# Shaping a minibinder against a DUF402 protein

The target is a DUF402 domain-containing protein from Paenibacillus lupini: MQYFPKDAHHTMTAVINEKREIVHWYFDITLANLDVVVLPNREIFVLDEAELLNALNNEKITDDDYRLAKAELDKLLTTLTADNNDLLKRWEADFKTLHAVI

The starting design is an 80-residue minibinder: STKMFMRRVHNVARELRKEYPEVKYYVFIMPLPGGRVILRVAVMVDGKKVAAVDLDANKPYTEEELREILRELMEEVLSQ

Predicted starting complex, target first:
Amino acid sequence: MQYFPKDAHHTMTAVINEKREIVHWYFDITLANLDVVVLPNREIFVLDEAELLNALNNEKITDDDYRLAKAELDKLLTTLTADNNDLLKRWEADFKTLHAVI
Amino acid sequence: STKMFMRRVHNVARELRKEYPEVKYYVFIMPLPGGRVILRVAVMVDGKKVAAVDLDANKPYTEEELREILRELMEEVLSQ
Repeated sequence: MQYFPKDAHHTMTAVINEKREIVHWYFDITLANLDVVVLPNREIFVLDEAELLNALNNEKITDDDYRLAKAELDKLLTTLTADNNDLLKRWEADFKTLHAVI
Repeated sequence: STKMFMRRVHNVARELRKEYPEVKYYVFIMPLPGGRVILRVAVMVDGKKVAAVDLDANKPYTEEELREILRELMEEVLSQ
């Protein structure tokens, strides 16, 4: 995706097939090992929540780390369900121009 | 792993954005037959100038190699 605002704590990567069609968008919550997948029909899947909880329970991350990860997840999900995520909206706006090189 | 490679690419691009604030970047993943994975980094300036480069997720790029590749990409699009 494009550059990140100073406060952004996730990245977005578009998954494409050999026909250069979008298969889904992949959001990586960079503070933690959490991922969110968005399909073209806008169905949303959250991955690895159990692994995050295990990391907390095994003391691999702190309570503060866990709370920040969950807060970032909630923030991301809120923007996605409201169709208001800046990265996805910018991707949609720029997609036609990007066709020349993808 | 592909996820870790993806994170390295985003991290390098994010750092470069500080030097090239006019450049927007976009990361694409294209899984191919045989377990090959290509990351394509596209860049855009002024909503119309575009360039892209393909990175093989299975290649052992160093951090310096990724930085040089992506820097050259950003310089290329700015010079159009």

The site has three parts. An exposed target strand pairs with the binder's first strand, with backbone hydrogen bonds joining target A14 and I16 to binder V27 and I29. On one side, the binder's first helix lies across the target's sheet and reaches its acidic residues D28 and D35. On the other, the binder's sheet covers a target helix bearing W91, D94, L98 and V101.

All structures and binding effects described here are predicted by computation, not measured at the bench. Each trial alters the template, meaning the best design so far, and is compared with it.

## The rim and the paired strands

Trial 1 makes the substitution V50K in the binder's third strand, where valine rests against target V101. The prediction puts the variant level with the template, so valine stays. The lysine touches both target T97 and V101, suggesting that its long hydrocarbon stem can stand in for valine.

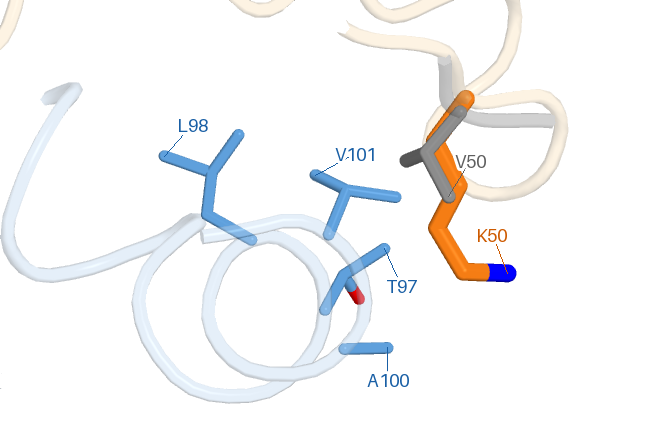
V50K beside target T97 and V101, with the old side chain in gray, the new one in orange and target residues in blue. Each close-up shows one of several predicted models, with close polar atoms joined by dashes; a bond that most other predictions lack is treated as absent in the text.

Trial 2 introduces R14D/V27S. Binder R14, in the first helix, only grazes target T11, while V27 packs against target T13. The pair comes out behind in the prediction. Serine keeps the strand pairing and hydrogen-bonds to target T13 and the M12 backbone, while binder H10 switches its hydrogen bond from target T13 to T11. Polar bonds may be a poor exchange for valine's packing, although the charge reversal at position 14 could also be responsible.

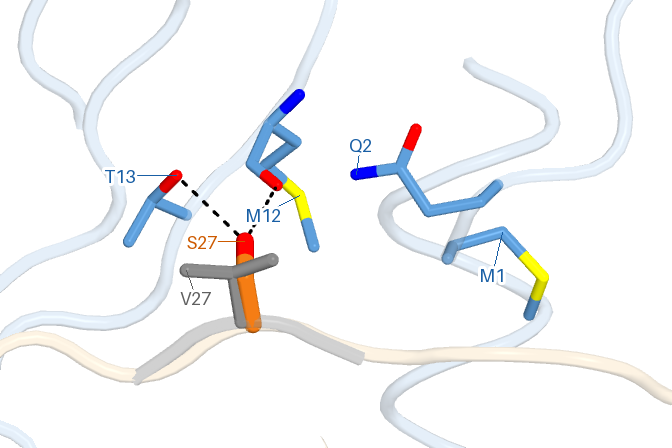
V27S with target M12 and T13.

In trial 3, K3I/V27I changes the same valine along with binder K3, a helix residue that forms a hydrogen bond to target N33 and a salt bridge to D35. The predicted result is a tie, and the template stands. Binder I27 preserves valine's contacts, and I3 leans on target Y26, perhaps compensating for the lost polar links.

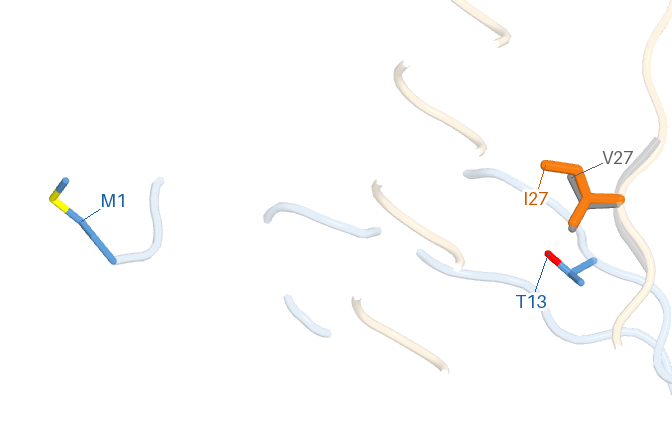
V27I with target M1 and T13.

## The acidic patch

Trial 4 tests R7D/K48Q. From the first helix, binder R7 lies against target D28, forms a salt bridge with it and hydrogen-bonds to the target A32 backbone. Binder K48, in the third strand, hardly reaches target T97. This design falls behind in the prediction. Glutamine remains peripheral, but D7 puts a negative charge beside target D28. Repulsion and the loss of arginine's bonds are the likely causes, even though binder K3 now pairs with that aspartate.

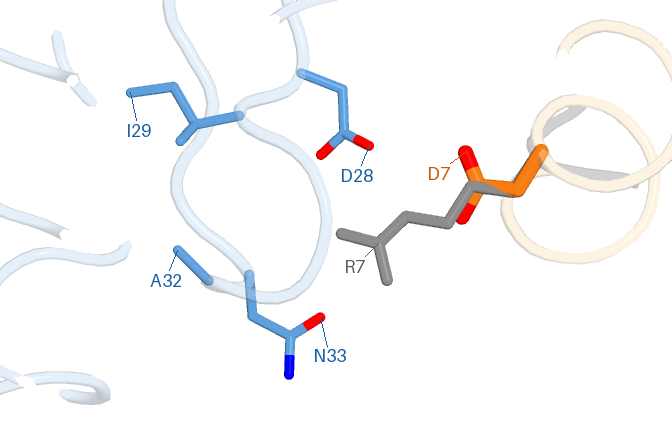
R7D with target D28, A32 and N33.

Trial 5, R7S/M30K, replaces that arginine together with binder M30, which contacts target I16 and N17 from the first strand. Here too the prediction leaves the variant behind. Serine scarcely reaches target D28, and lysine retains target I16 but loses N17. Either loss could matter, and the trial cannot separate them.

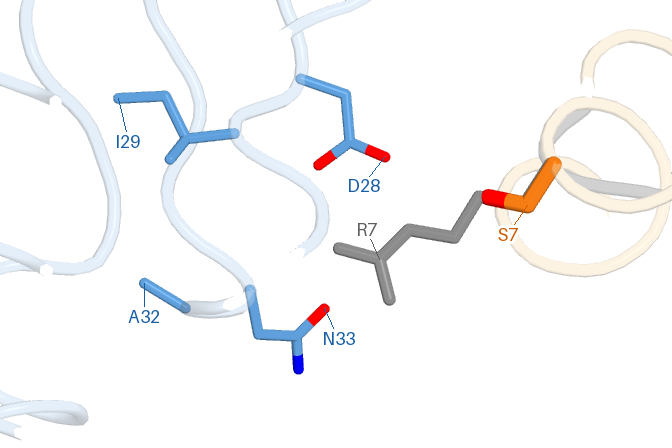
R7S with target D28, A32 and N33.

## The end of the target's edge strand

Trial 6 makes M30L alone, exchanging the methionine that lies on target I16 and N17. Leucine comes out ahead in the prediction and enters the template. It keeps both contacts and adds target E18. A branched, less flexible side chain plausibly fits well where the target strand runs into a loop.

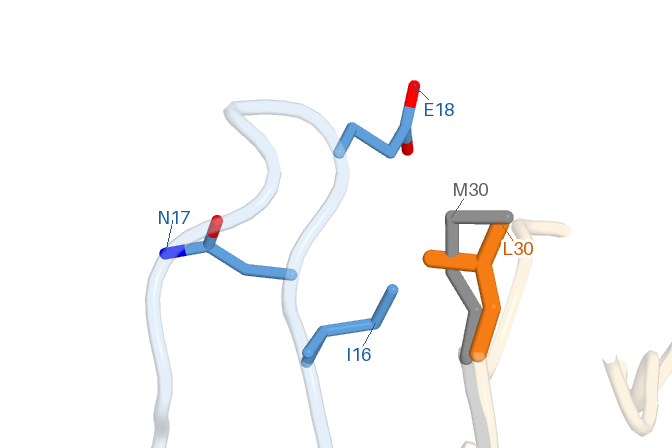
M30L with target I16, N17 and E18.

Trial 7 combines I29M/R40I. Binder I29 pairs with the target strand and touches T13 and V15 there. Binder R40, in the second strand, lies against the target's terminal I102 and hydrogen-bonds to its backbone. The prediction places this design ahead, and both substitutions are carried forward. Methionine keeps the pairing and the contact with target V15, isoleucine meets target I102 without the hydrogen bond, and binder F28 gains contact with target L98. Better nonpolar packing may be the reason, but neither substitution can be credited alone.

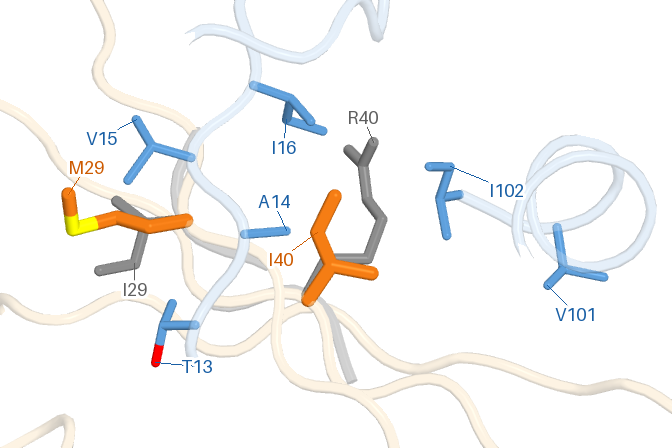
I29M/R40I with target T13 to I16, V101 and I102.

## Either side of the strand pair

Trial 8 applies R7K to the arginine that engages target D28 and the A32 backbone. The variant comes out even in the prediction, so arginine remains. Lysine retains only the salt bridge, which suggests that positive charge matters more here than arginine's other contacts.

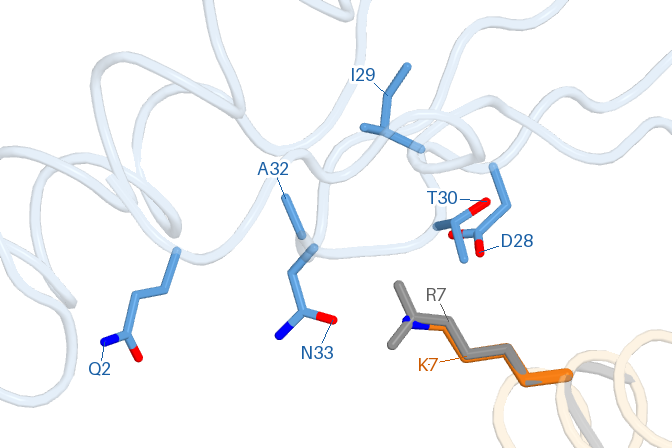
R7K with target D28, T30 and A32.

In trial 9, A42V enlarges a second-strand alanine that just brushes target L98, V101 and I102. The prediction shows no clear change, and alanine is kept. Valine packs against target L98 and V101, but binder F28 loses contact with target F95, so one adjustment may cancel the other.

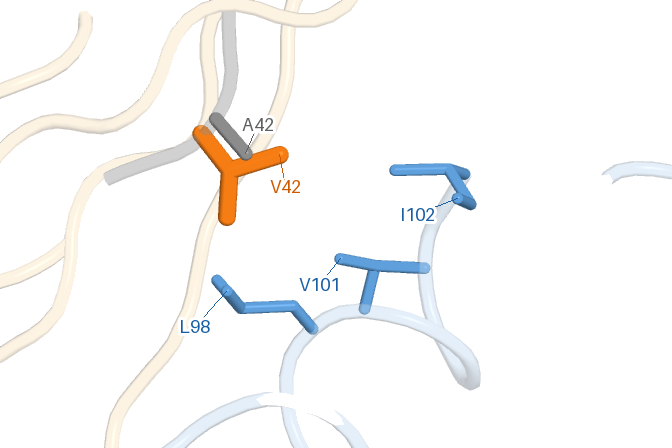
A42V with target L98, V101 and I102.

Trial 10 makes M29E/L30M, changing the side chains that touch target V15 and target I16 to E18, respectively. It finishes level in the prediction and is not adopted. Glutamate preserves the backbone bonds and the target V15 contact, while methionine covers leucine's partners and reaches target R20. Leucine's earlier advantage may depend on its neighbors or be offset by the glutamate; the contacts do not settle this.

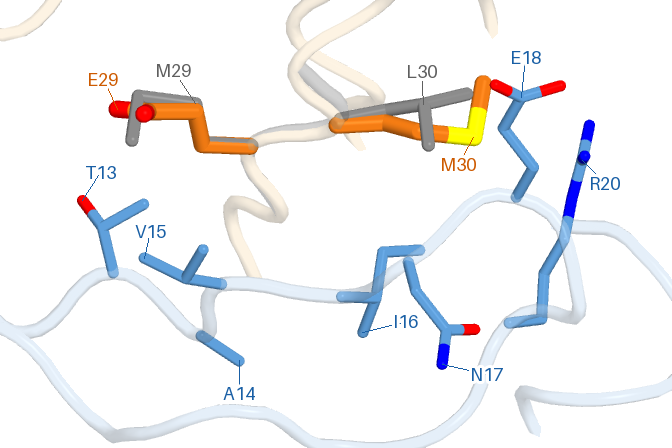
M29E/L30M with target V15 to E18 and R20.

Trial 11 introduces K3Y/P33Y. Binder K3 has its salt bridge to target D35, and P33, at the end of the first strand, lies just within reach of target E18. Neither ahead nor behind in the prediction, the pair is set aside. The tyrosine at position 3 settles on target Y26, apparently a fair trade for the salt bridge, while the one at 33 stays marginal.

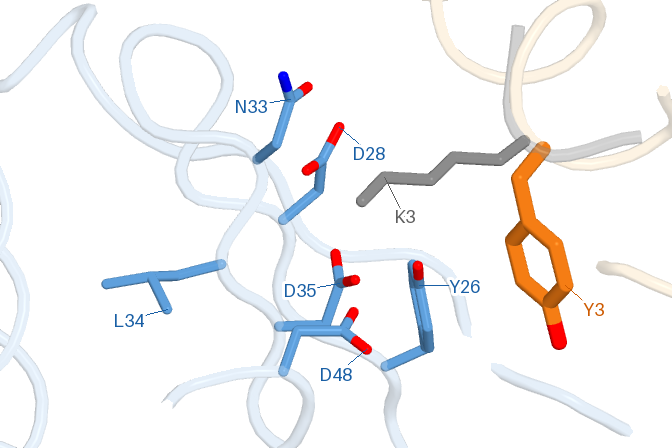
K3Y with target Y26, N33 and D35.

Trial 12, R7Q/M44Y, alters the partner of target D28 and a second-strand methionine that spans target D94, T97 and L98. The design comes out behind in the prediction. The binder shifts on the target: glutamine finds no stable partner, tyrosine lies on target L87 and R90, and binder Y26 loses target L98. The missing charge, the bulky ring or both could drive the displacement.

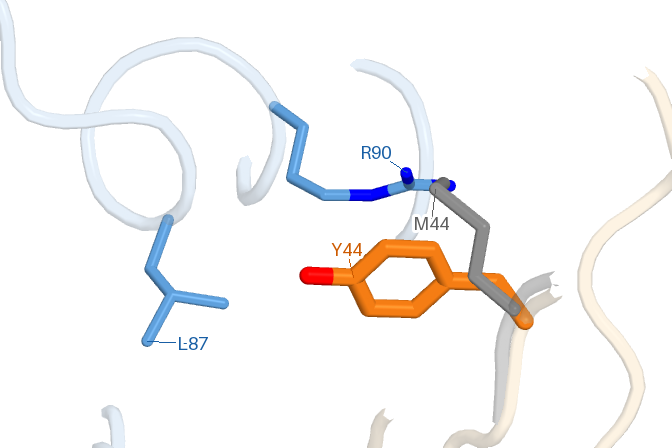
M44Y with target L87 and R90, the old binder superimposed on the new pose.

In trial 13, K3L/R14K replaces the lysine paired with target D35 and the arginine that skims target T11. The prediction is essentially unchanged, as is the template. Leucine rests on target Y26, and the new lysine packs against target T11. Like isoleucine and tyrosine, leucine seems to offer an alternative contact at position 3, though none of these is tested alone.

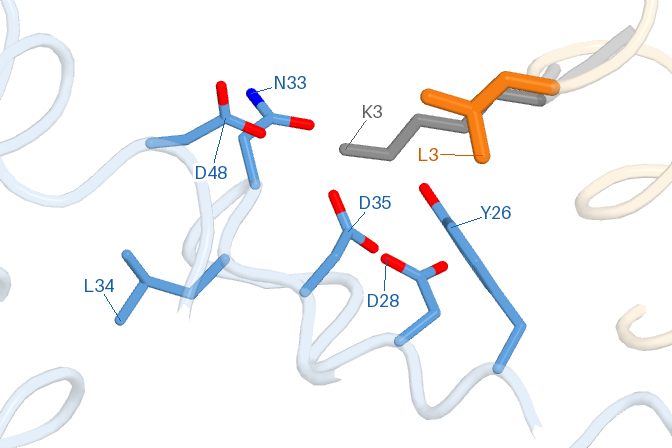
K3L with target Y26, N33 and D35.

## Side chains of the binder's first strand

Trial 14 makes M29R, where methionine touches target V15 and its backbone bonds to target A14 and I16. Arginine draws level in the prediction and is not retained. All those contacts survive. Since glutamate also preserves them, this position probably works mainly through its backbone.

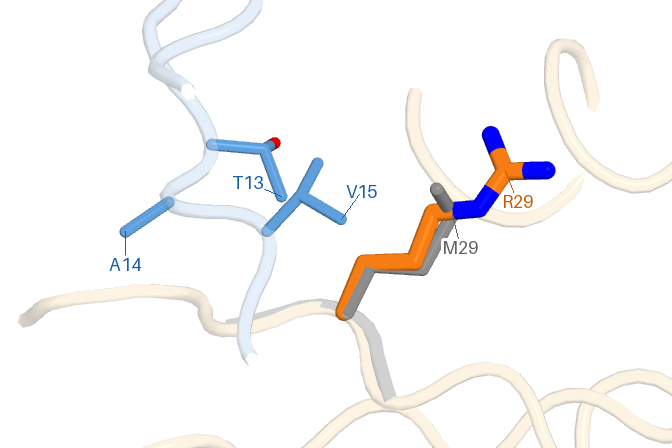
M29R with target T13, A14 and V15.

Trial 15 tests N11Y/Y26F. Binder N11, in the first helix, has no lasting target contact, whereas binder Y26 nestles among target R90, W91, D94 and L98 and hydrogen-bonds to D94. The variant ties in the prediction, leaving the template in place. Position 11 still finds no partner. Phenylalanine gives up the hydrogen bond and target R90, keeps the other packing and adds target Y3, so the ring appears more important than its hydroxyl.

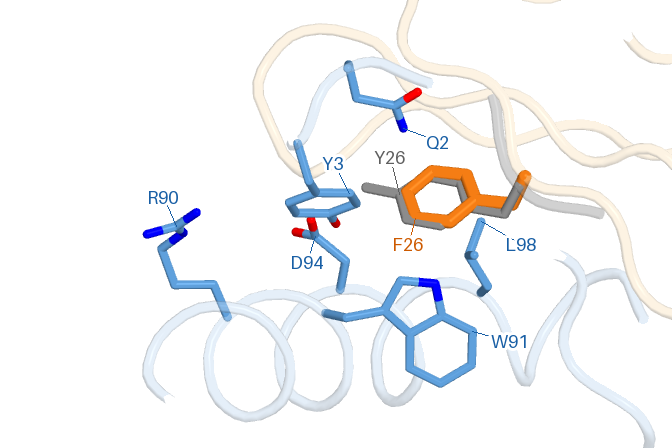
Binder Y26F with target Y3, W91, D94 and L98.

## The binder's helix and the opposite rim

Trial 16 uses M6A to shorten a helix residue lying on target T13 and Y26. In the prediction the two designs are about equal, and methionine stays. Alanine makes no steady contact, but binder M29 now touches target T13 and may partly fill the vacancy.

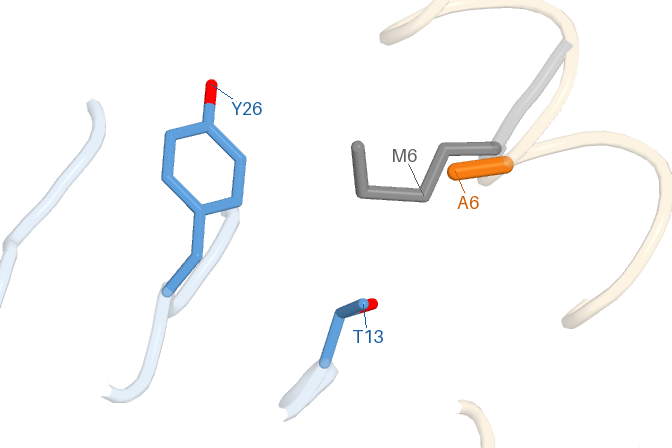
M6A with target T13 and Y26.

Trial 17, A52S, adds a hydroxyl to the third-strand alanine beside target V101. This also comes out level in the prediction and is not kept. Serine maintains the packing and hydrogen-bonds to the target V101 backbone. The new bond may only repay the cost of taking polar groups out of water.

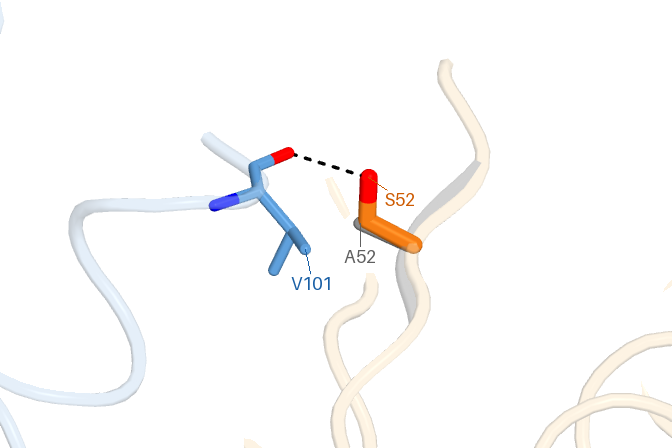
A52S with target V101.

Trial 18 makes R7Y, replacing the arginine bonded to target D28 and the A32 backbone. Tyrosine comes out behind in the prediction. It rests on target T30 but makes neither bond, and a new salt bridge from binder K3 to target D28 does not make up the difference. Read alongside R7K, this single substitution points to a need for positive charge at position 7 itself.

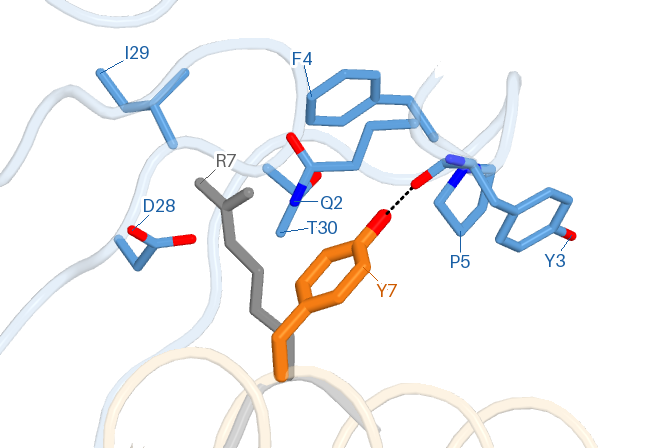
R7Y with target D28, I29 and T30.

## What the target wants from a binder

The best design carries I29M/M30L/R40I. It comes out far ahead of the starting design in the prediction, and its interface is modelled with confidence.

Its sequence is: STKMFMRRVHNVARELRKEYPEVKYYVFMLPLPGGRVILIVAVMVDGKKVAAVDLDANKPYTEEELREILRELMEEVLSQ

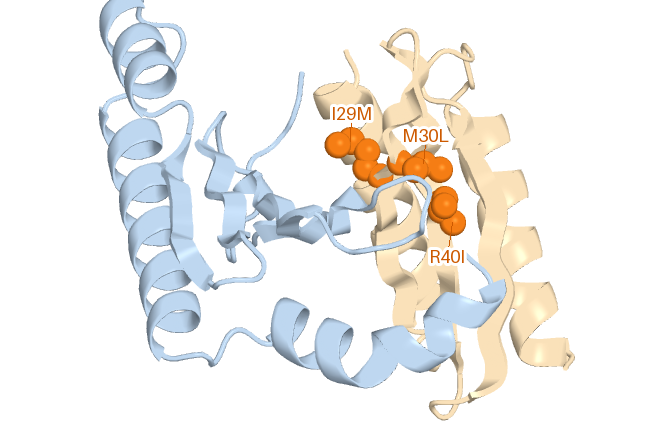
The final complex, with the target in pale blue, the binder in pale orange and the side chains changed by I29M/M30L/R40I as orange spheres.

The predictions favor a binder strand that pairs with target A14 and I16 through positions 27 and 29, flanked by nonpolar packing. Valine or isoleucine suits position 27, while 29 accepts long side chains of varied charge. Leucine at 30, against target I16 to E18, is the one gain traced to a single substitution; isoleucine at 40, against target I102, is favored together with methionine at 29. An aromatic ring at binder 26, along with F28 and M44, covers the target helix, although F28 is never varied.

On the binder's helix, the predictions favor arginine or lysine at position 7, facing target D28. Every variant without that charge falls behind, whereas positions 3 and 6 are more forgiving. R14D/V27S is also disfavored, and M30K and M44Y deserve caution, though each is seen only alongside the loss of R7. Extra contacts from positions 42, 50 and 52 bring no predicted gain. The priority is to preserve the strand pairing and the salt bridge at position 7, then refine the nonpolar fit beside the paired strands.